# Substitutions in a minibinder against an AraC/XylS-type helix-turn-helix domain

The surface covered by the binder spanned several helices and their connecting loops, mixing exposed isoleucines and aromatic rings with asparagines and charged, mostly basic, side chains. It belonged to the AraC/XylS-type domain of an uncharacterized transcriptional regulator encoded in the cgkA 5' region of Pseudoalteromonas carrageenovora.

Target sequence: QNAMLYIENNYFNDINIDTVAFSVGVSRSYLVKQFKLATNKTINNRIIEVRIEQAKKVLLKKSVTETAYEVGFNNSNYFATVFKKRTNYTPKQFKRT

Starting minibinder, 90 residues: SEEEKLKALLKRALEAKRRGEPYEDDVGFVVQYAANSGLLDKMLRIVAEAKPSKEELRGFIKALRAIAKEQDHPQVHEMIRIFEEALRRA

Here is the predicted structure of the unmutated complex.
């Protein structure tokens, strides 16, 4: 529960397993196991999922490149690849809809 | 540097596996960082320098295939090819 909240509030930053575990006060092994049990997802996948969900909102107001950076990507081509795989639309296509 | 951060992430994944801890998430972060930093073209060298055992490489390939089911994008598949080549050379 607390790990999900941390990810939702920090997705745009440099997050890794250690930062999440530290924030919620548990060992990294415990965090990884419990997160997978509760969500059926890896922490890495959840971070990407949150970033893409937020990107949908940011794209309404900003360019593709600005959106990628704002939601935590450092590479707009990688962002576009991930966005297309997760939404079935390129960021440019999505912005038009 | 970005290359040194990538090396540190790979080392962390190896340490988790060596301790018998879950490491799929760590492998996912290695893929994400390499793709986000544009370092996939250097990844074979970086893996080789870490000197993983064949067993460790097989485990990482299995983890990468699981990640590919969850996150089916070209950078994950390229990472699988990189680790398969590292295994061949090991």
């Amino acid at each position: 529960q607390n790990a999900m909240l941390y990810i939702e509030n920090n997705y745009f930053n440099d997050i890794n397993i250690d930062t999440v575990a530290f924030s919620v006060g548990v060992s990294r092994s415990y965090l990884v196991k419990q997160f997978k049990l509760a969500t059926n997802k890896t922490i890495n996948n959840r971070i990407i999922e949150v970033r893409i969900e937020q990107a949908k909102k940011v794209l309404l107001k900003k360019s593709v490149t600005e959106t990628a950076y704002e939601v935590g990507f450092n590479n707009s081509n990688y962002f576009a690849t991930v966005f297309k795989k997760r939404t079935n639309y390129t960021p440019k296509q999505f912005k038009r809809t | 540097s970005e290359e040194e951060k990538l090396k540190a992430l790979l080392k962390r994944a190896l340490e988790a596996k060596r301790r018998g801890e879950p490491y799929e998430d760590d492998v996912g972060f290695v893929v994400q960082y390499a793709a986000n930093s544009g370092l996939l073209d250097k990844m074979l060298r970086i893996v080789a320098e870490a000197k993983p055992s064949k067993e460790e490489l097989r485990g990482f390939i299995k983890a990468l295939r699981a990640i590919a089911k969850e996150q089916d994008h070209p950078q994950v598949h390229e990472m699988i090819r990189i680790f398969e080549e590292a295994l061949r050379r090991a």

All structures here were modeled, and the effects on binding were computed estimates that no experiment has tested.

## A35G

Binder A35, in helix 2, rested against target Y78. Replacing it with glycine was predicted to impair binding, and the mutant could not be placed reliably on the target. Glycine probably cost both the methyl contact with the ring and some helix stability.

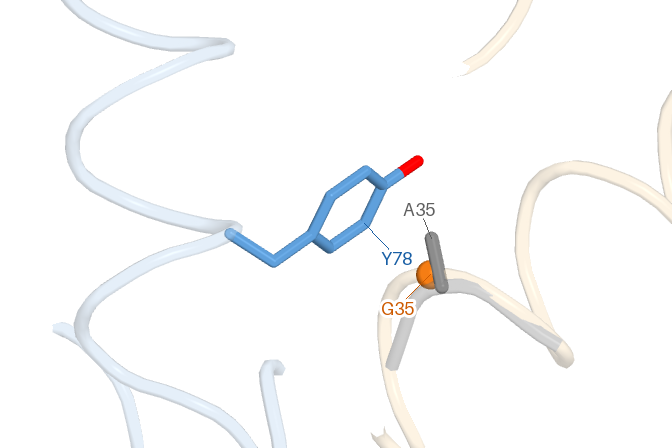
A35G beside target Y78, with the old side chain in gray, the new residue in orange and the target in blue. These views use one predicted model apiece and draw its polar contacts as dashes; the description keeps to bonds found in a majority of the models.

## Q71S

Q71, in a binder loop, hydrogen-bonded to target N44. Serine here was predicted to diminish binding. No dependable pose emerged, though serine may simply have been too short to reach the target.

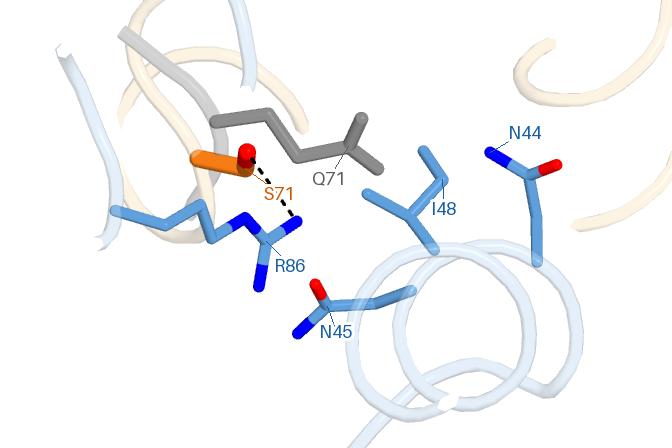
Q71S with target N44, N45, I48 and R86.

## P22K

Lysine replaced the binder's loop residue P22, which lay against target V32 and K33. The substitution was predicted to impair binding severely and left the binder's placement uncertain. Lysine may have loosened a loop that proline held rigid, while bringing positive charge near K33.

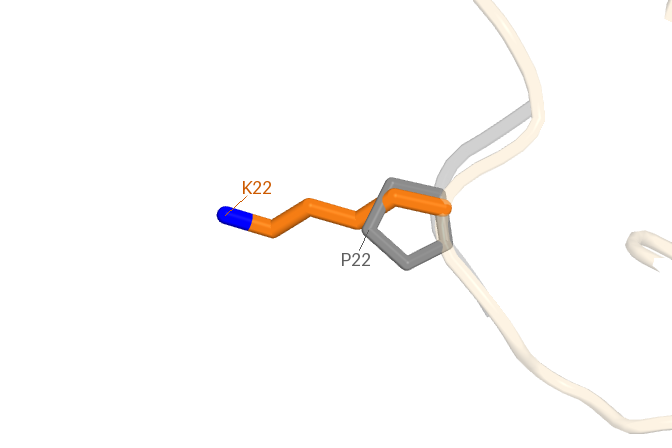
P22K, with the old binder overlaid on the new pose and no target residue near enough to draw.

## E21H

Histidine was tried at the binder's neighboring E21, which only grazed target R28 and S29. Binding was predicted to stay about the same, so the starting design was retained. H21 hydrogen-bonded to S29, and binder E24 gained a salt bridge to target K36, but binder P22 lost target K33. These small shifts may have canceled out.

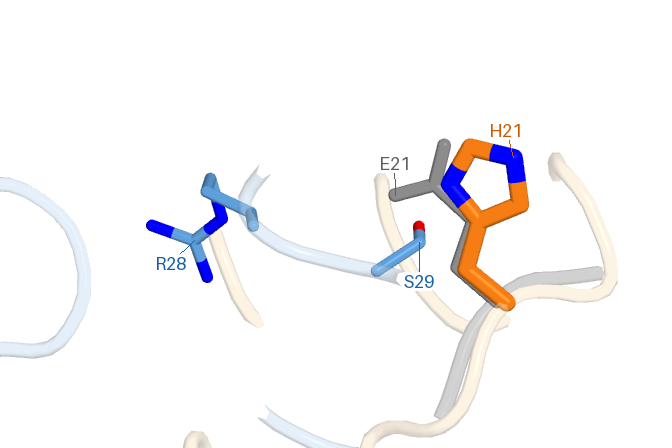
E21H with target R28 and S29.

## D25I

Binder D25, in helix 2, sat against target I17, T42 and I43 and hydrogen-bonded to the backbone of I43 and N44. Isoleucine in its place was predicted to diminish binding sharply. The modeled complex was unreliable, but a hydrocarbon side chain cannot accept hydrogen bonds, which likely explained the loss.

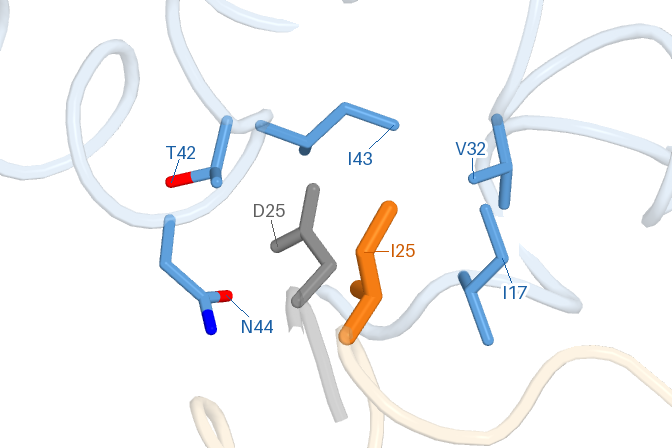
D25I among target I17, V32, T42, I43 and N44.

## D72E

The binder's loop residue D72 held target K85 through a salt bridge and a backbone hydrogen bond. Lengthening it to glutamate was predicted to impair binding, and no convincing arrangement was found. Since the charge was unchanged, aspartate's shorter reach or its fit in the loop probably mattered.

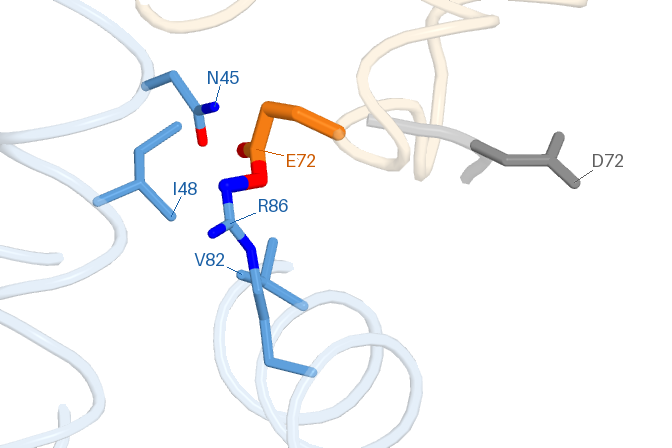
D72E, with the old binder overlaid on the new pose, near target N45, I48, V82 and R86.

## E24H

In helix 2, binder E24 leaned on target T42. A change to histidine was predicted to diminish binding greatly, leaving no trustworthy pose. One possible cause was the removal of negative charge near target K36.

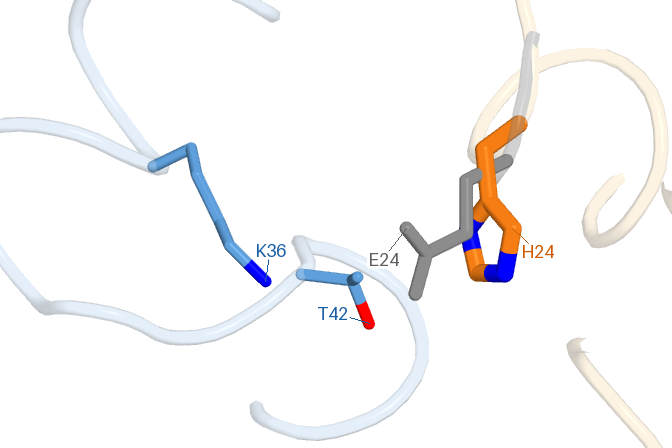
E24H with target K36 and T42.

## D25M

Methionine was next placed at binder D25, the partner of the target backbone at I43 and N44. This was predicted to impair binding heavily, and the binder's position was unresolved. Flexible methionine fared like branched isoleucine, which pointed to the missing carboxylate more than to shape.

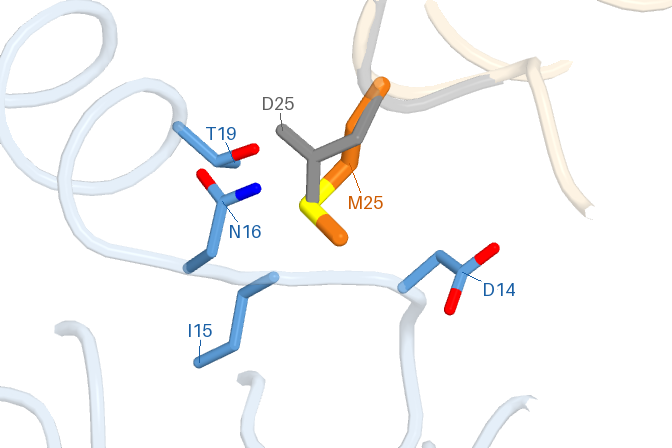
D25M, with the old binder overlaid on the new pose, near target D14, I15, N16 and T19.

## H73Y

Binder H73, in a loop, made only glancing contact with target Y78, T81, V82 and K85. Tyrosine was predicted to improve binding, and this mutant became the best design so far. Y73 settled against V82 and K85 and hydrogen-bonded to target R86, although binder E70 no longer packed against target N45. The longer, hydroxyl-tipped side chain apparently bridged a gap that histidine had left open.

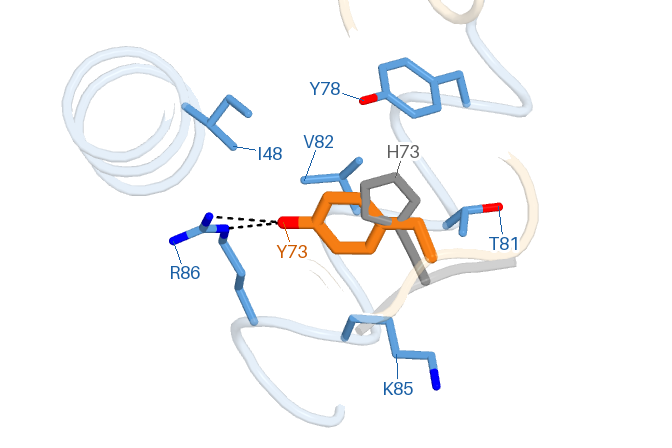
H73Y with target Y78, T81, V82, K85 and R86.

## D25V

With Y73 in place, valine replaced binder D25, which still bonded to the backbone of target I43 and N44. The substitution was predicted to diminish binding and was dropped. V25 touched target I17 and V32 and made a backbone hydrogen bond to N44, but the bond to I43 was gone. As with isoleucine and methionine, nonpolar contact seemed a poor exchange for aspartate's hydrogen bonds.

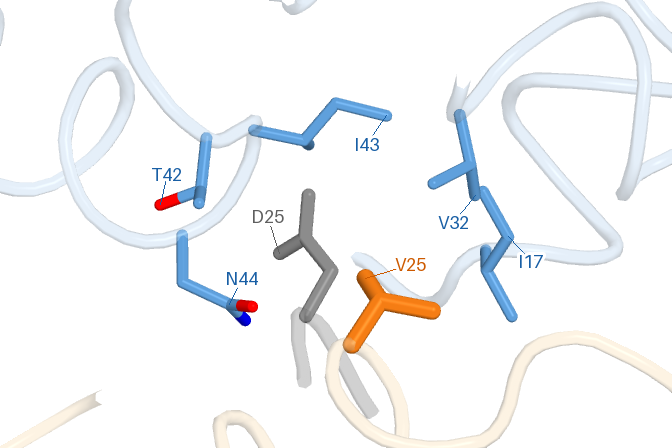
D25V among target I17, V32, T42, I43 and N44.

## Y73Q

Binder Y73, which lay on target V82 and K85 and bonded to R86, was changed to glutamine. Relative to the best design so far, this was predicted to impair binding, so tyrosine stayed. Q73 preserved the packing but, like histidine, lacked the bond to R86. That bond or the large ring likely gave tyrosine its advantage, though contacts also shifted elsewhere.

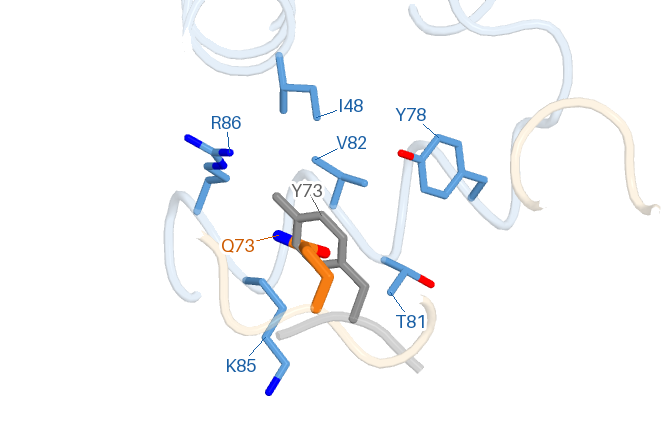
Y73Q with target Y78, T81, V82, K85 and R86.

## A90Q

The binder's C-terminal A90 had no persistent contact with the target. Glutamine there was predicted to boost binding slightly and was carried forward with Y73. Q90 formed no lasting contact either, so the interface did not explain the gain.

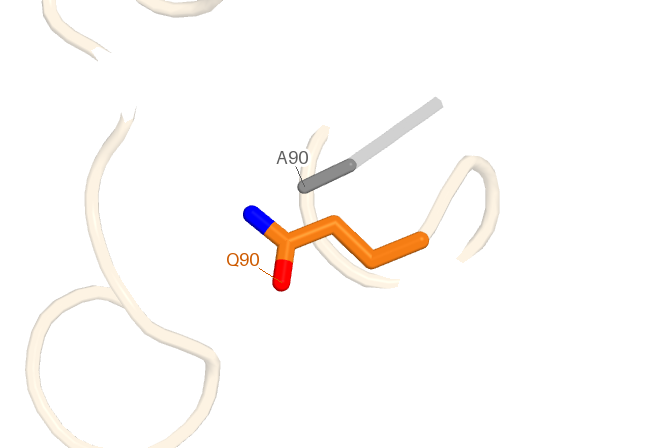
A90Q, with no target residue near enough to draw.

## Q32D

In the best design so far, Q32 of binder helix 2 touched target I48 and Y78 and hydrogen-bonded to Y78. Aspartate was predicted to improve binding a little, and it joined H73Y/A90Q. D32 kept both interactions with Y78 but gave up I48, while binder Q71 lost its bond to target N44. A charged acceptor may have suited the tyrosine hydroxyl better, although no added contact accounted for the result.

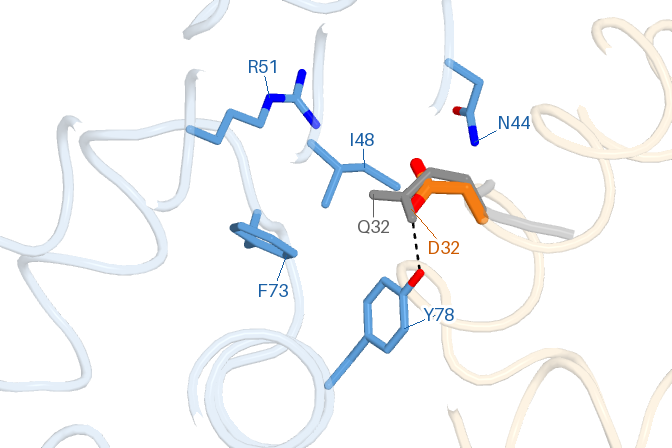
Q32D with target N44, I48, R51, F73 and Y78.

## F29H

Binder F29, in helix 2, nestled among target N16, I17, I43, N44 and I47. Exchanging it for histidine was predicted to diminish binding, and phenylalanine was retained. H29 touched only N16, suggesting that the smaller, more polar ring was a poor match for the isoleucine patch.

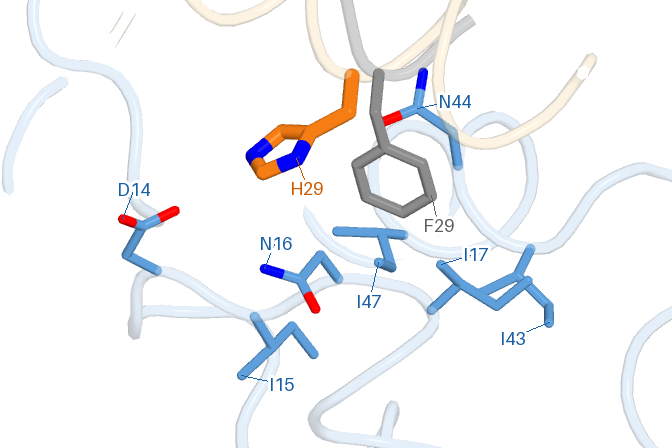
F29H with target N16, I17, I43, N44 and I47.

## The resulting design

The best design overall carried H73Y/A90Q/Q32D. Together these substitutions were predicted to improve binding greatly over the start, with moderate confidence in the modeled interface.

Final sequence: SEEEKLKALLKRALEAKRRGEPYEDDVGFVVDYAANSGLLDKMLRIVAEAKPSKEELRGFIKALRAIAKEQDYPQVHEMIRIFEEALRRQ

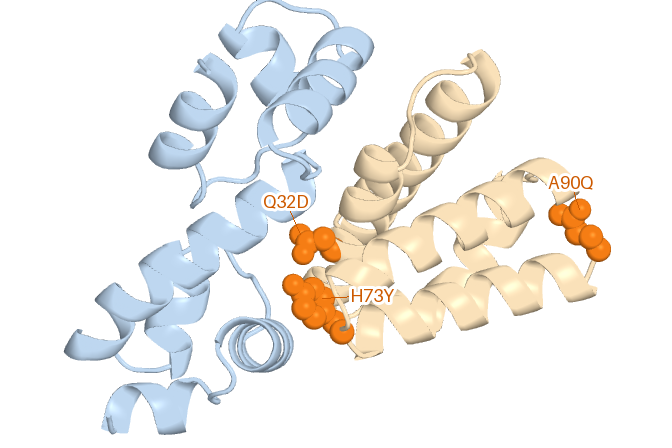
The final complex, with the target in pale blue, the binder in pale orange and the H73Y/A90Q/Q32D side chains as orange spheres.

## What the target wanted from a binder

Along binder helix 2, the predictions favored aspartate at 25 to bond with the target backbone at I43 and N44, and phenylalanine at 29 to cover target I17, I43 and I47. Against target Y78, they preferred alanine to glycine at binder position 35 and, slightly, aspartate to glutamine at 32. In the binder loop after helix 4, they favored a short acid at 72 for target K85 and tyrosine at 73 to reach target V82, K85 and R86.

The largest predicted losses came from putting isoleucine or methionine at binder position 25, lysine at 22 or histidine at 24, which argued for keeping D25, P22 and E24. The models also disfavored valine at 25, histidine at 29, serine at 71, glutamate at 72 and glutamine at 73. Extra hydrophobicity did not appear to replace backbone hydrogen bonds, and polar side chains seemed to need a suitable length as well as suitable chemistry.